Redesigning a minibinder for an HD domain-containing protein

A tyrosine on a helix, with two leucines and a loop proline nearby, is the landmark of this site on the target, an HD domain-containing protein from Eubacteriales. The binder is a helical miniprotein of 65 residues. Every structure and every effect on binding described here is computed, and none is measured.

Target sequence: MDNLSFKYEQTKYMLKQKIKKLFANEYSGHDYWHSIRVLNTAEKISKTEECNEYIVMIAALLHDTDDIKIFETTDYENARRIMSECLLTEDTIDQVIDIIKEISFKGTDTTSPKSIEGKIVQDADRLDAMGAIGIARAFAYGGNHNRAIYIPDCQPHINMNETEYRNNKGTTINHFYEKLLLIKDMMNTDCAKIIAEKRDGYMRGFLKEFYEEWNEQ

Starting binder: MSKKKLSEKDQIQLDKLFEEYDDLAVLIAKARRDGDKEMLEKLLAELKKVITGIMEIFAKRPEGQ

This is the structural model for those sequences.
């Protein structure tokens, strides 16, 4: 293992330990394992792009460490603290924070990240809302927020920001049409587009089976 | 029509609605990237109509329910 590969693996290991402790009592869809899935997907995508894989790895692992649904922090203090404790340079810390800021605008944020590293992490994060695990996450979130699975007469609510969605009493099935089935067309990278098409197809298959079972009663 | 499956007519209409959904999704993503709020509002209104149509077919509800 050369010095660059050793530094990469050592930093990844240290960061995993820090975020595992940070999320120790968190079992929502924004837990330690979400961060690991985002990392694995970002590593896959980054191999197909000319990018700083070291920065991608760090940003992927730390993208949720200051999530307002879980933590009350100012100026990304959790991410900054973790990186300082792992002895990362100020230049590295600044680059990672800039990337996390680029991907953290929620709701009506329609702008792609400026950097390729930001694009890769955003794609990896969005992909975790799709596919079999994405379906499971959506219903776990809905159950935790007293959201019904499905109500046939419930109208869809389009153009909700994150706060409006959290406060909305809609259904998890409506969420597929309102957000999840739109994600495949938001991918920044070609690798992510291929993964998203597969996961979108799986989600549409799930919906078809869901309605068939619902209509049997 | 089968209790377990959509009629051929309903399946054809459902396929058409999902095609419209996909066309709108591409345009919506573009409008968001461009910051075109007026276009985005128009596209989201059309998307709501398409979603409603999809939901009606899956729920097997008569029009006007």
């Amino acid at each position: 293992m050369d010095n660059l590969s050793f530094k990469y693996e050592q930093t990844k290991y240290m960061l995993k330990q820090k975020i595992k402790k940070l999320f120790a009592n968190e079992y929502s869809g924004h837990d330690y394992w979400h961060s690991i899935r985002v990392l694995n997907t970002a590593e896959k995508i980054s191999k197909t792009e000319e990018c700083n894989e070291y920065i991608v790895m760090i940003a992927a692992l730390l993208h949720d460490t200051d999530d307002i649904k879980i933590f009350e922090t100012t100026d990304y203090e959790n991410a900054r603290r973790i990186m300082s404790e792992c002895l990362l340079t100020e230049d590295t810390i600044d680059q990672v924070i800039d990337i996390i800021k680029e991907i953290s605008f929620k709701g009506t944020d329609t702008t792609s990240p400026k950097s390729i590293e930001g694009k890769i992490v955003q794609d990896a994060d969005r992909l975790d809302a799709m596919g079999a695990i994405g379906i499971a996450r959506a219903f776990a979130y809905g159950g935790n927020h007293n959201r019904a699975i499905y109500i046939p007469d419930c109208q869809p609510h389009i153009n909700m920001n994150e706060t409006e969605y959290r406060n909305n009493k809609g259904t998890t099935i409506n969420h597929f049409y309102e957000k999840l089935l739109l994600i495949k067309d938001m991918m920044n990278t070609d690798c992510a587009k291929i993964i998203a098409e597969k996961r979108d197809g799986y989600m549409r298959g799930f919906l078809k089976e869901f309605y068939e079972e619902w209509n049997e009663q | 029509m089968s209790k377990k499956k959509l009629s051929e007519k309903d399946q054809i209409q459902l396929d058409k609605l999902f095609e419209e959904y996909d066309d709108l999704a591409v345009l919506i993503a573009k409008a968001r990237r461009d910051g075109d709020k007026e276009m985005l509002e128009k596209l989201l209104a059309e998307l709501k109509k398409v979603i409603t149509g999809i939901m009606e077919i899956f729920a097997k509800r008569p029009e006007g329910q």

At the start, binder residues F18, I51 and I54 surround that tyrosine, Y177, while binder Y21 hydrogen-bonds to its backbone. Each mutant is made from the best binder so far, the working design, and compared with it. Replaced residues always belong to the binder, and their contact partners to the target.

L47 rests against target L182, and I51 against P156, I158 and Y177. Are L47V and I51K worth making? Result: Probably not; binding is predicted to fall sharply. The mutant has no reliable placement. Burying a charge among nonpolar groups is a likely cause, though the shorter valine may contribute.

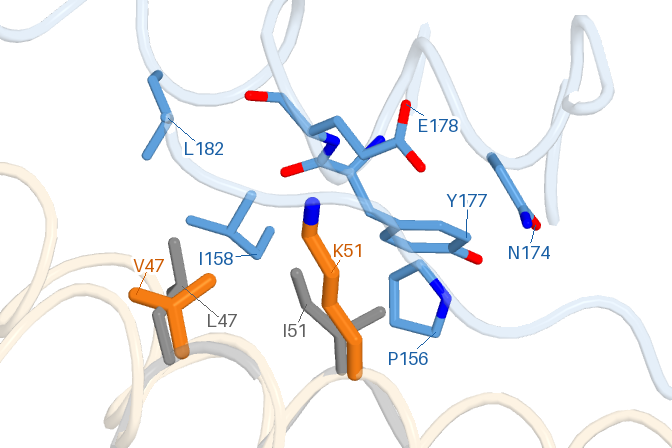
I51K and L47V overlaid on the earlier pose near target P156, Y177 and L182, with old side chains gray, new ones orange and target residues blue. In every panel, a dashed line is a polar contact in that particular model; a bond that most other predictions lack is treated as absent in the text.

I51 shares target P156 with binder M55, which also touches N174. Tighter or looser binding after I51F and M55F? Result: Much looser, by prediction. No dependable complex emerges, perhaps because two rings a helical turn apart crowd the patch.

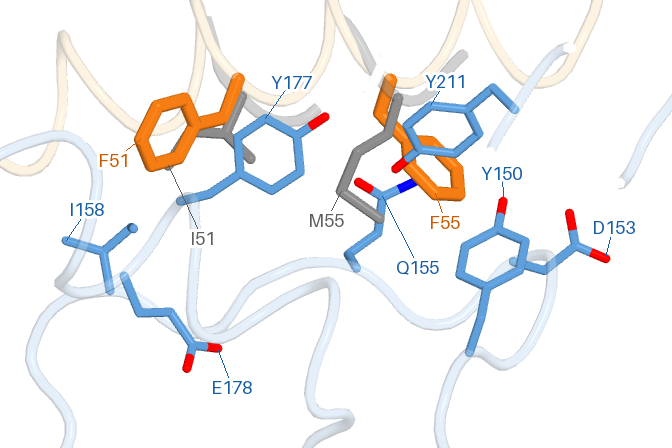
I51F and M55F near target I158, Y177 and Y211.

A25 grazes target L182 and D185, K48 leans on I158, and F58 meets Y211 while its backbone hydrogen-bonds to N215. Are A25N, K48L and F58L likely to hurt the interaction? Result: Yes, severe harm is predicted. The binder's position becomes uncertain, so contacts cannot show which replacement is responsible.

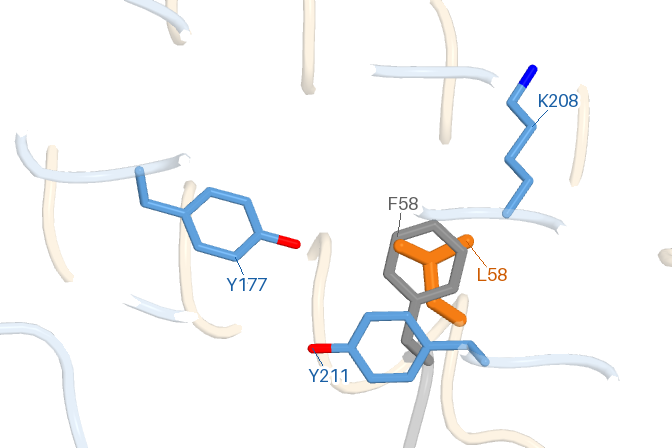
F58L near target Y177, K208 and Y211.

I54 lies against target Y177, and M55 against P156 and N174. Would you expect I54F and M55H to help engagement? Result: No, they are predicted to hinder it. F54 still meets Y177, while H55 hydrogen-bonds to N174 but leaves P156. The polar bond may not repay the lost nonpolar contact.

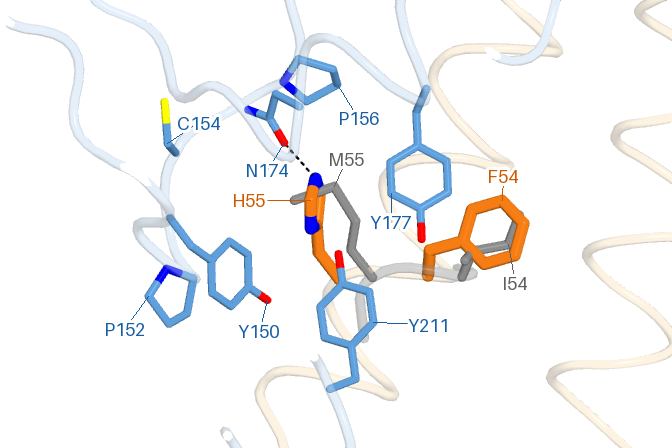
I54F and M55H near target P156, N174 and Y177.

R32 only brushes target T110 and M186, while M55 touches P156 and N174. Is the mutant with R32M and M55F worse at binding than the working design? Result: No, it is predicted to be better, and becomes the working design. M32 settles against D109, T110 and M186, and F55 adds Y177 to its partners. Binder A59 gains P152, although I54 leaves Y177 and F58 loses its bond to N215. Better nonpolar fit at either replaced position could explain the gain. Since F55 is accepted here, I51F looks the likelier culprit in the earlier pair.

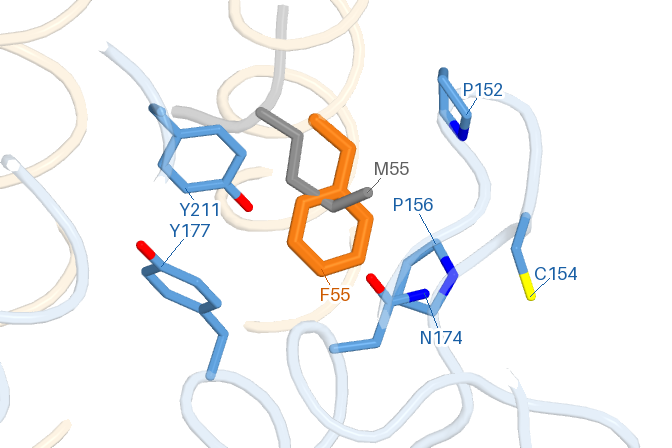
M55F near target P156, N174 and Y177.

A25 sits just within reach of target L182 and D185, and loop residue K60 now has no regular partner. Are A25V and K60Y worth trying? Result: Probably not; a large loss of binding is predicted. The complex is poorly defined. Branched valine may fit badly at this helical position, but the tyrosine cannot be cleared.

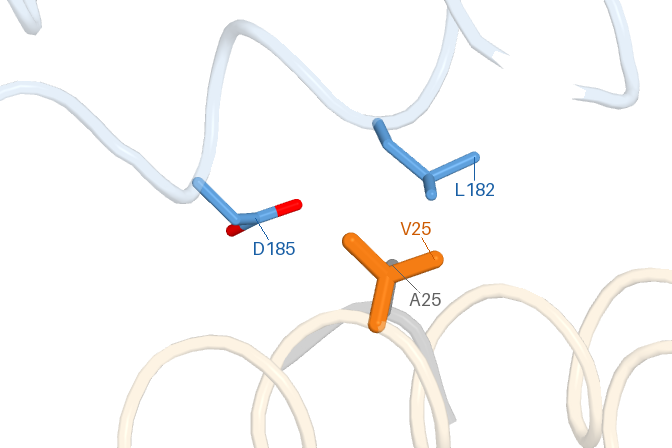
A25V near target L182 and D185.

K3 has no lasting contact, F58 lies against target Y177 and Y211, and R61 skims N215. Tighter or looser after K3R, F58Q and R61A? Result: Neither, really; predicted binding is similar, and the working design stays. R3 forms a salt bridge with E212, Q58 hydrogen-bonds to Y211, and A61 is free. The new polar contacts may offset the lost ring.

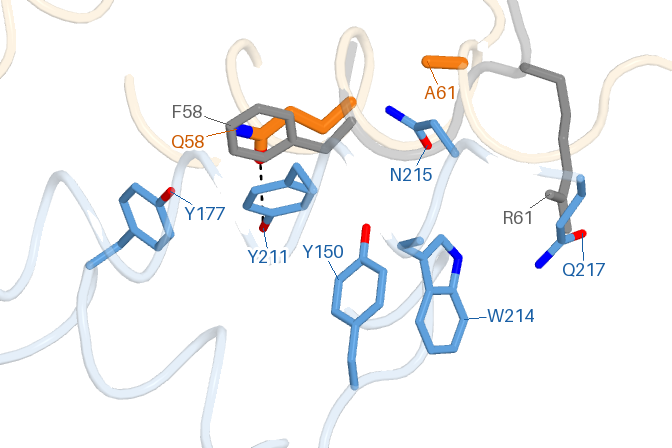
F58Q and R61A near target Y177, Y211 and N215.

Late in the second helix, F58 touches target Y177 and Y211, and A59 touches P152. Are F58R and A59K likely to hurt the interaction? Result: Yes, the expected damage is large. The binder docks differently, with R58 pairing with E72 and bonding to the backbones of I68 and F71, while K59 finds no partner. The original patch probably suits two positive charges poorly.

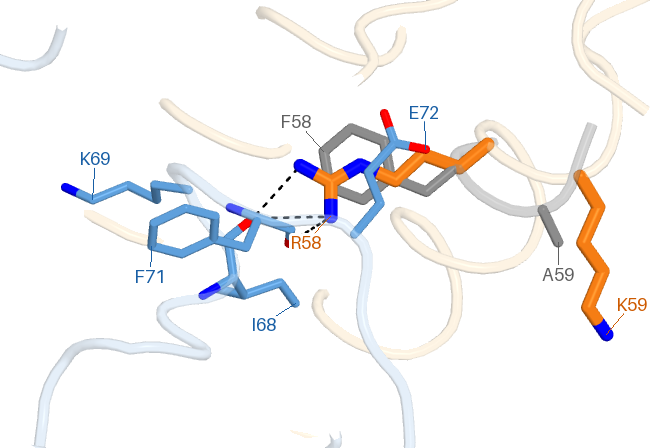
F58R and A59K on superimposed binders, near target I68, F71 and E72.

F55 covers target P156, N174 and Y177, F58 spans Y177 and Y211, and K60 is unengaged. Would you expect F55V, F58V and K60E to help? Result: No, they should greatly hinder modelled engagement. No trustworthy arrangement appears. Valines are plausibly too small to fill the space of two rings, and the charge reversal may also matter.

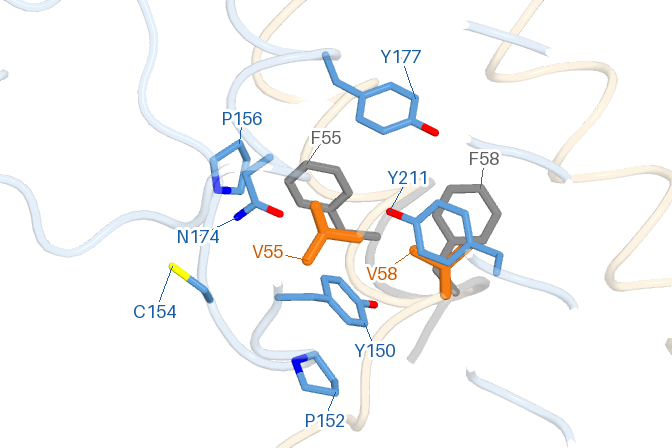
F55V and F58V overlaid on the earlier pose near target P156, Y177 and Y211.

D22 forms a salt bridge with target R204, K48 lies along I158, and A59 meets P152. Is the mutant with D22T, K48E and A59L a worse binder? Result: Yes, it is predicted to be far worse. Its docking is unresolved. Losing the charge pair is one possible cause, and crowding by leucine another.

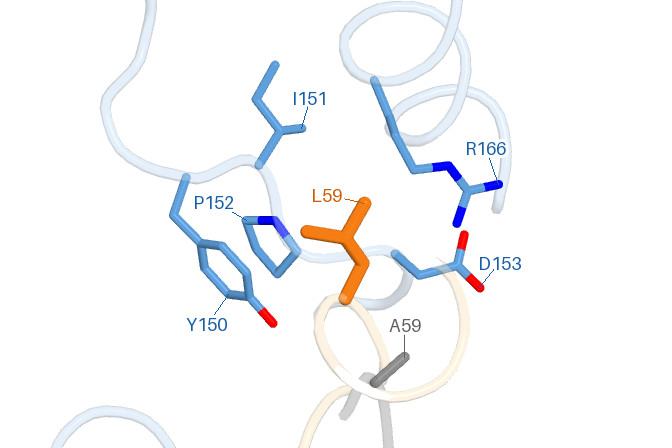
A59L near target Y150, P152 and D153.

With D22 still paired to target R204 and K48 against I158, are D22Y and K48E worth making? Result: Probably not; computed binding drops steeply. Again the binder finds no clear seat. This mutant and the previous one both remove the aspartate and carry K48E, so the two effects cannot be separated.

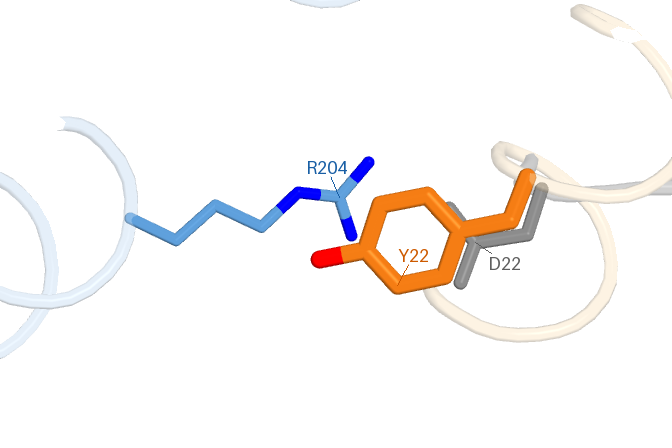
D22Y overlaid on the earlier pose near target R204.

Neither K3 nor D23 holds the target steadily, and A25 lightly touches L182 and D185. Tighter or looser after K3R, D23A and A25S? Result: Tighter, by prediction, and all three join the working design. S25 hydrogen-bonds to D185, while R3 and A23 have no stable partners. Serine offers the carboxylate a hydroxyl with little added bulk, an attractive explanation, although it is not tested alone.

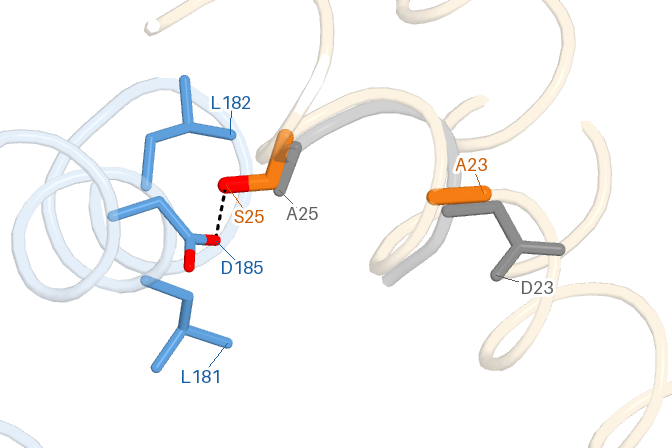
A25S and D23A with target L181, L182 and D185.

Y21 bonds to the backbone of target Y177 and nestles against Y177, L181 and L182, while D22 pairs with R204. Are Y21I and D22K likely to hurt? Result: Yes, binding is expected to suffer badly. The mutant cannot be placed reliably. Isoleucine lacks the hydroxyl and lysine could repel R204, so either may be responsible.

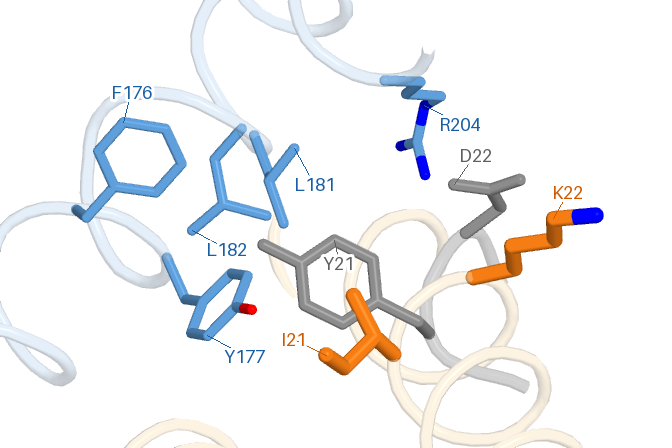
Y21I and D22K near target Y177, L181 and R204.

F55 sits against target P156, N174 and Y177, and R61 currently has no firm contact. Would you expect F55H and R61L to help engagement? Result: No, weaker engagement is predicted. H55 keeps only Y177, and L61 reaches N215. Elsewhere in the binder, T52 bonds to Q155 and I54 regains Y177 as F58 loses it. Both mutants with H55 lose its contact with P156, suggesting that this proline prefers a less polar neighbour.

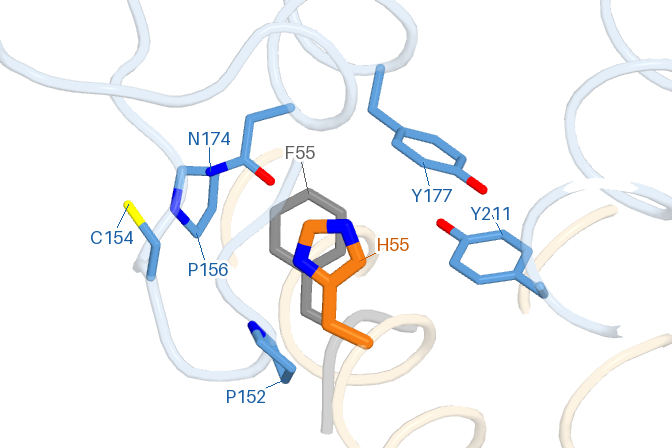
F55H near target P156, N174 and Y177.

F18 touches target Y177, as does Y21, with its backbone bond and its contacts to L181 and L182. Is the mutant with F18A and Y21M worse at binding? Result: Yes, far worse in the prediction. No convincing complex forms, probably because two rings and a hydrogen bond vanish from around Y177 together.

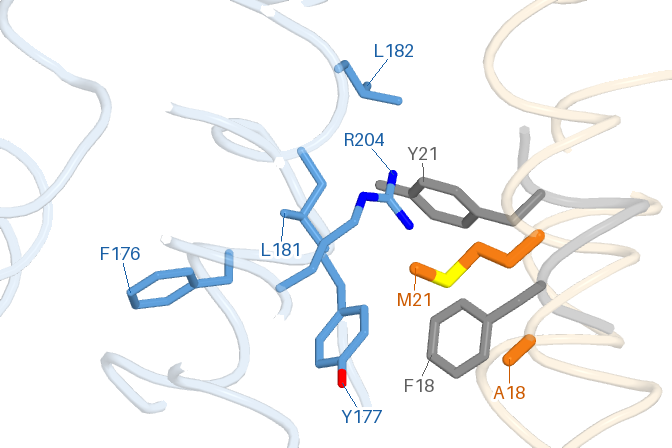
F18A and Y21M near target Y177, L181 and L182.

F18 and F58 approach target Y177 from different helices, and F58 also meets Y211. Are F18M and F58Q worth trying? Result: Probably, yes. A gain in binding is predicted, and both enter the working design. M18 keeps Y177 and Q58 keeps Y211, while binder I54 returns to Y177 and R3 reaches E216. Flexible side chains may let the helices settle more closely, though neither replacement can take sole credit.

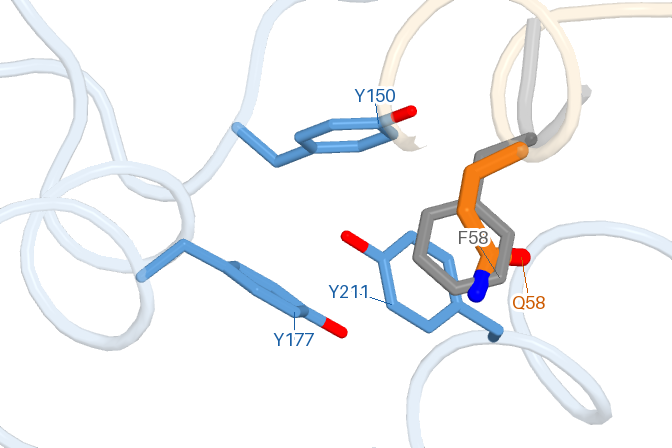
F58Q near target Y150, Y177 and Y211.

K37 forms a salt bridge with target D109, A59 rests on P152, and R61 grazes Q217. Tighter or looser after K37F, A59R and R61H? Result: Much looser binding is predicted. The binder's placement is uncertain. The lost salt bridge or the bulk at position 59 could be the cause.

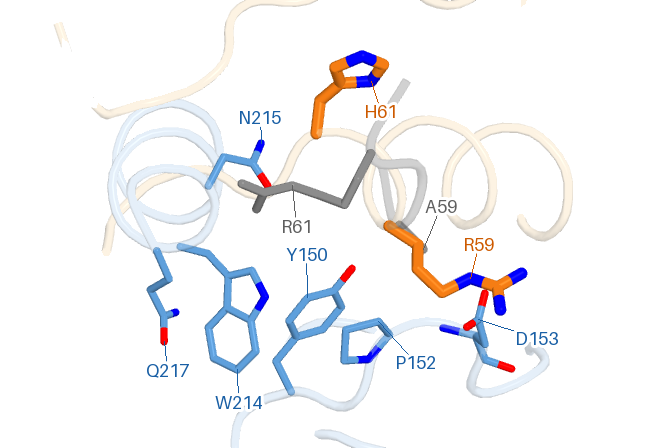
A59R and R61H overlaid on the earlier pose near target P152, N215 and Q217.

The best design overall carries K3R, F18M, D23A, A25S, R32M, M55F and F58Q. It is predicted to bind far better than the start, through a confidently modelled interface.

Final binder: MSRKKLSEKDQIQLDKLMEEYDALSVLIAKAMRDGDKEMLEKLLAELKKVITGIFEIQAKRPEGQ

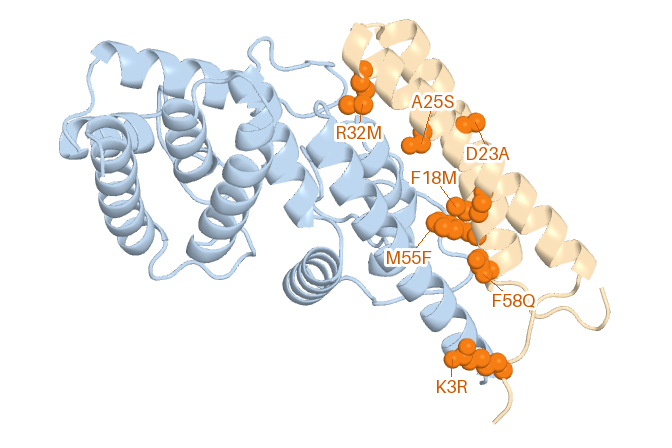
The whole final complex, with the target pale blue, the binder pale orange and side chains that differ from the start as orange spheres.

The predictions favor a nonpolar collar around target Y177, P156 and L182. On the binder, that means tyrosine at 21 with its hydrogen bond, methionine at 18, aliphatic side chains at 47, 51 and 54, and phenylalanine at 55. Methionine at 32 extends the contact to target M186, and glutamine at 58 can stand in for a ring against Y211. Around this core they favor matched polar partners: binder D22 with target R204, S25 with D185, K37 with D109, and R3 with E209, E212 and E216.

Because every mutant combines replacements, the cautions are inferences. The predictions argue against a charge or ring at binder position 51, histidine or valine at 55, anything larger than serine at 25, bulky residues at 59, and giving up Y21, D22 or K48.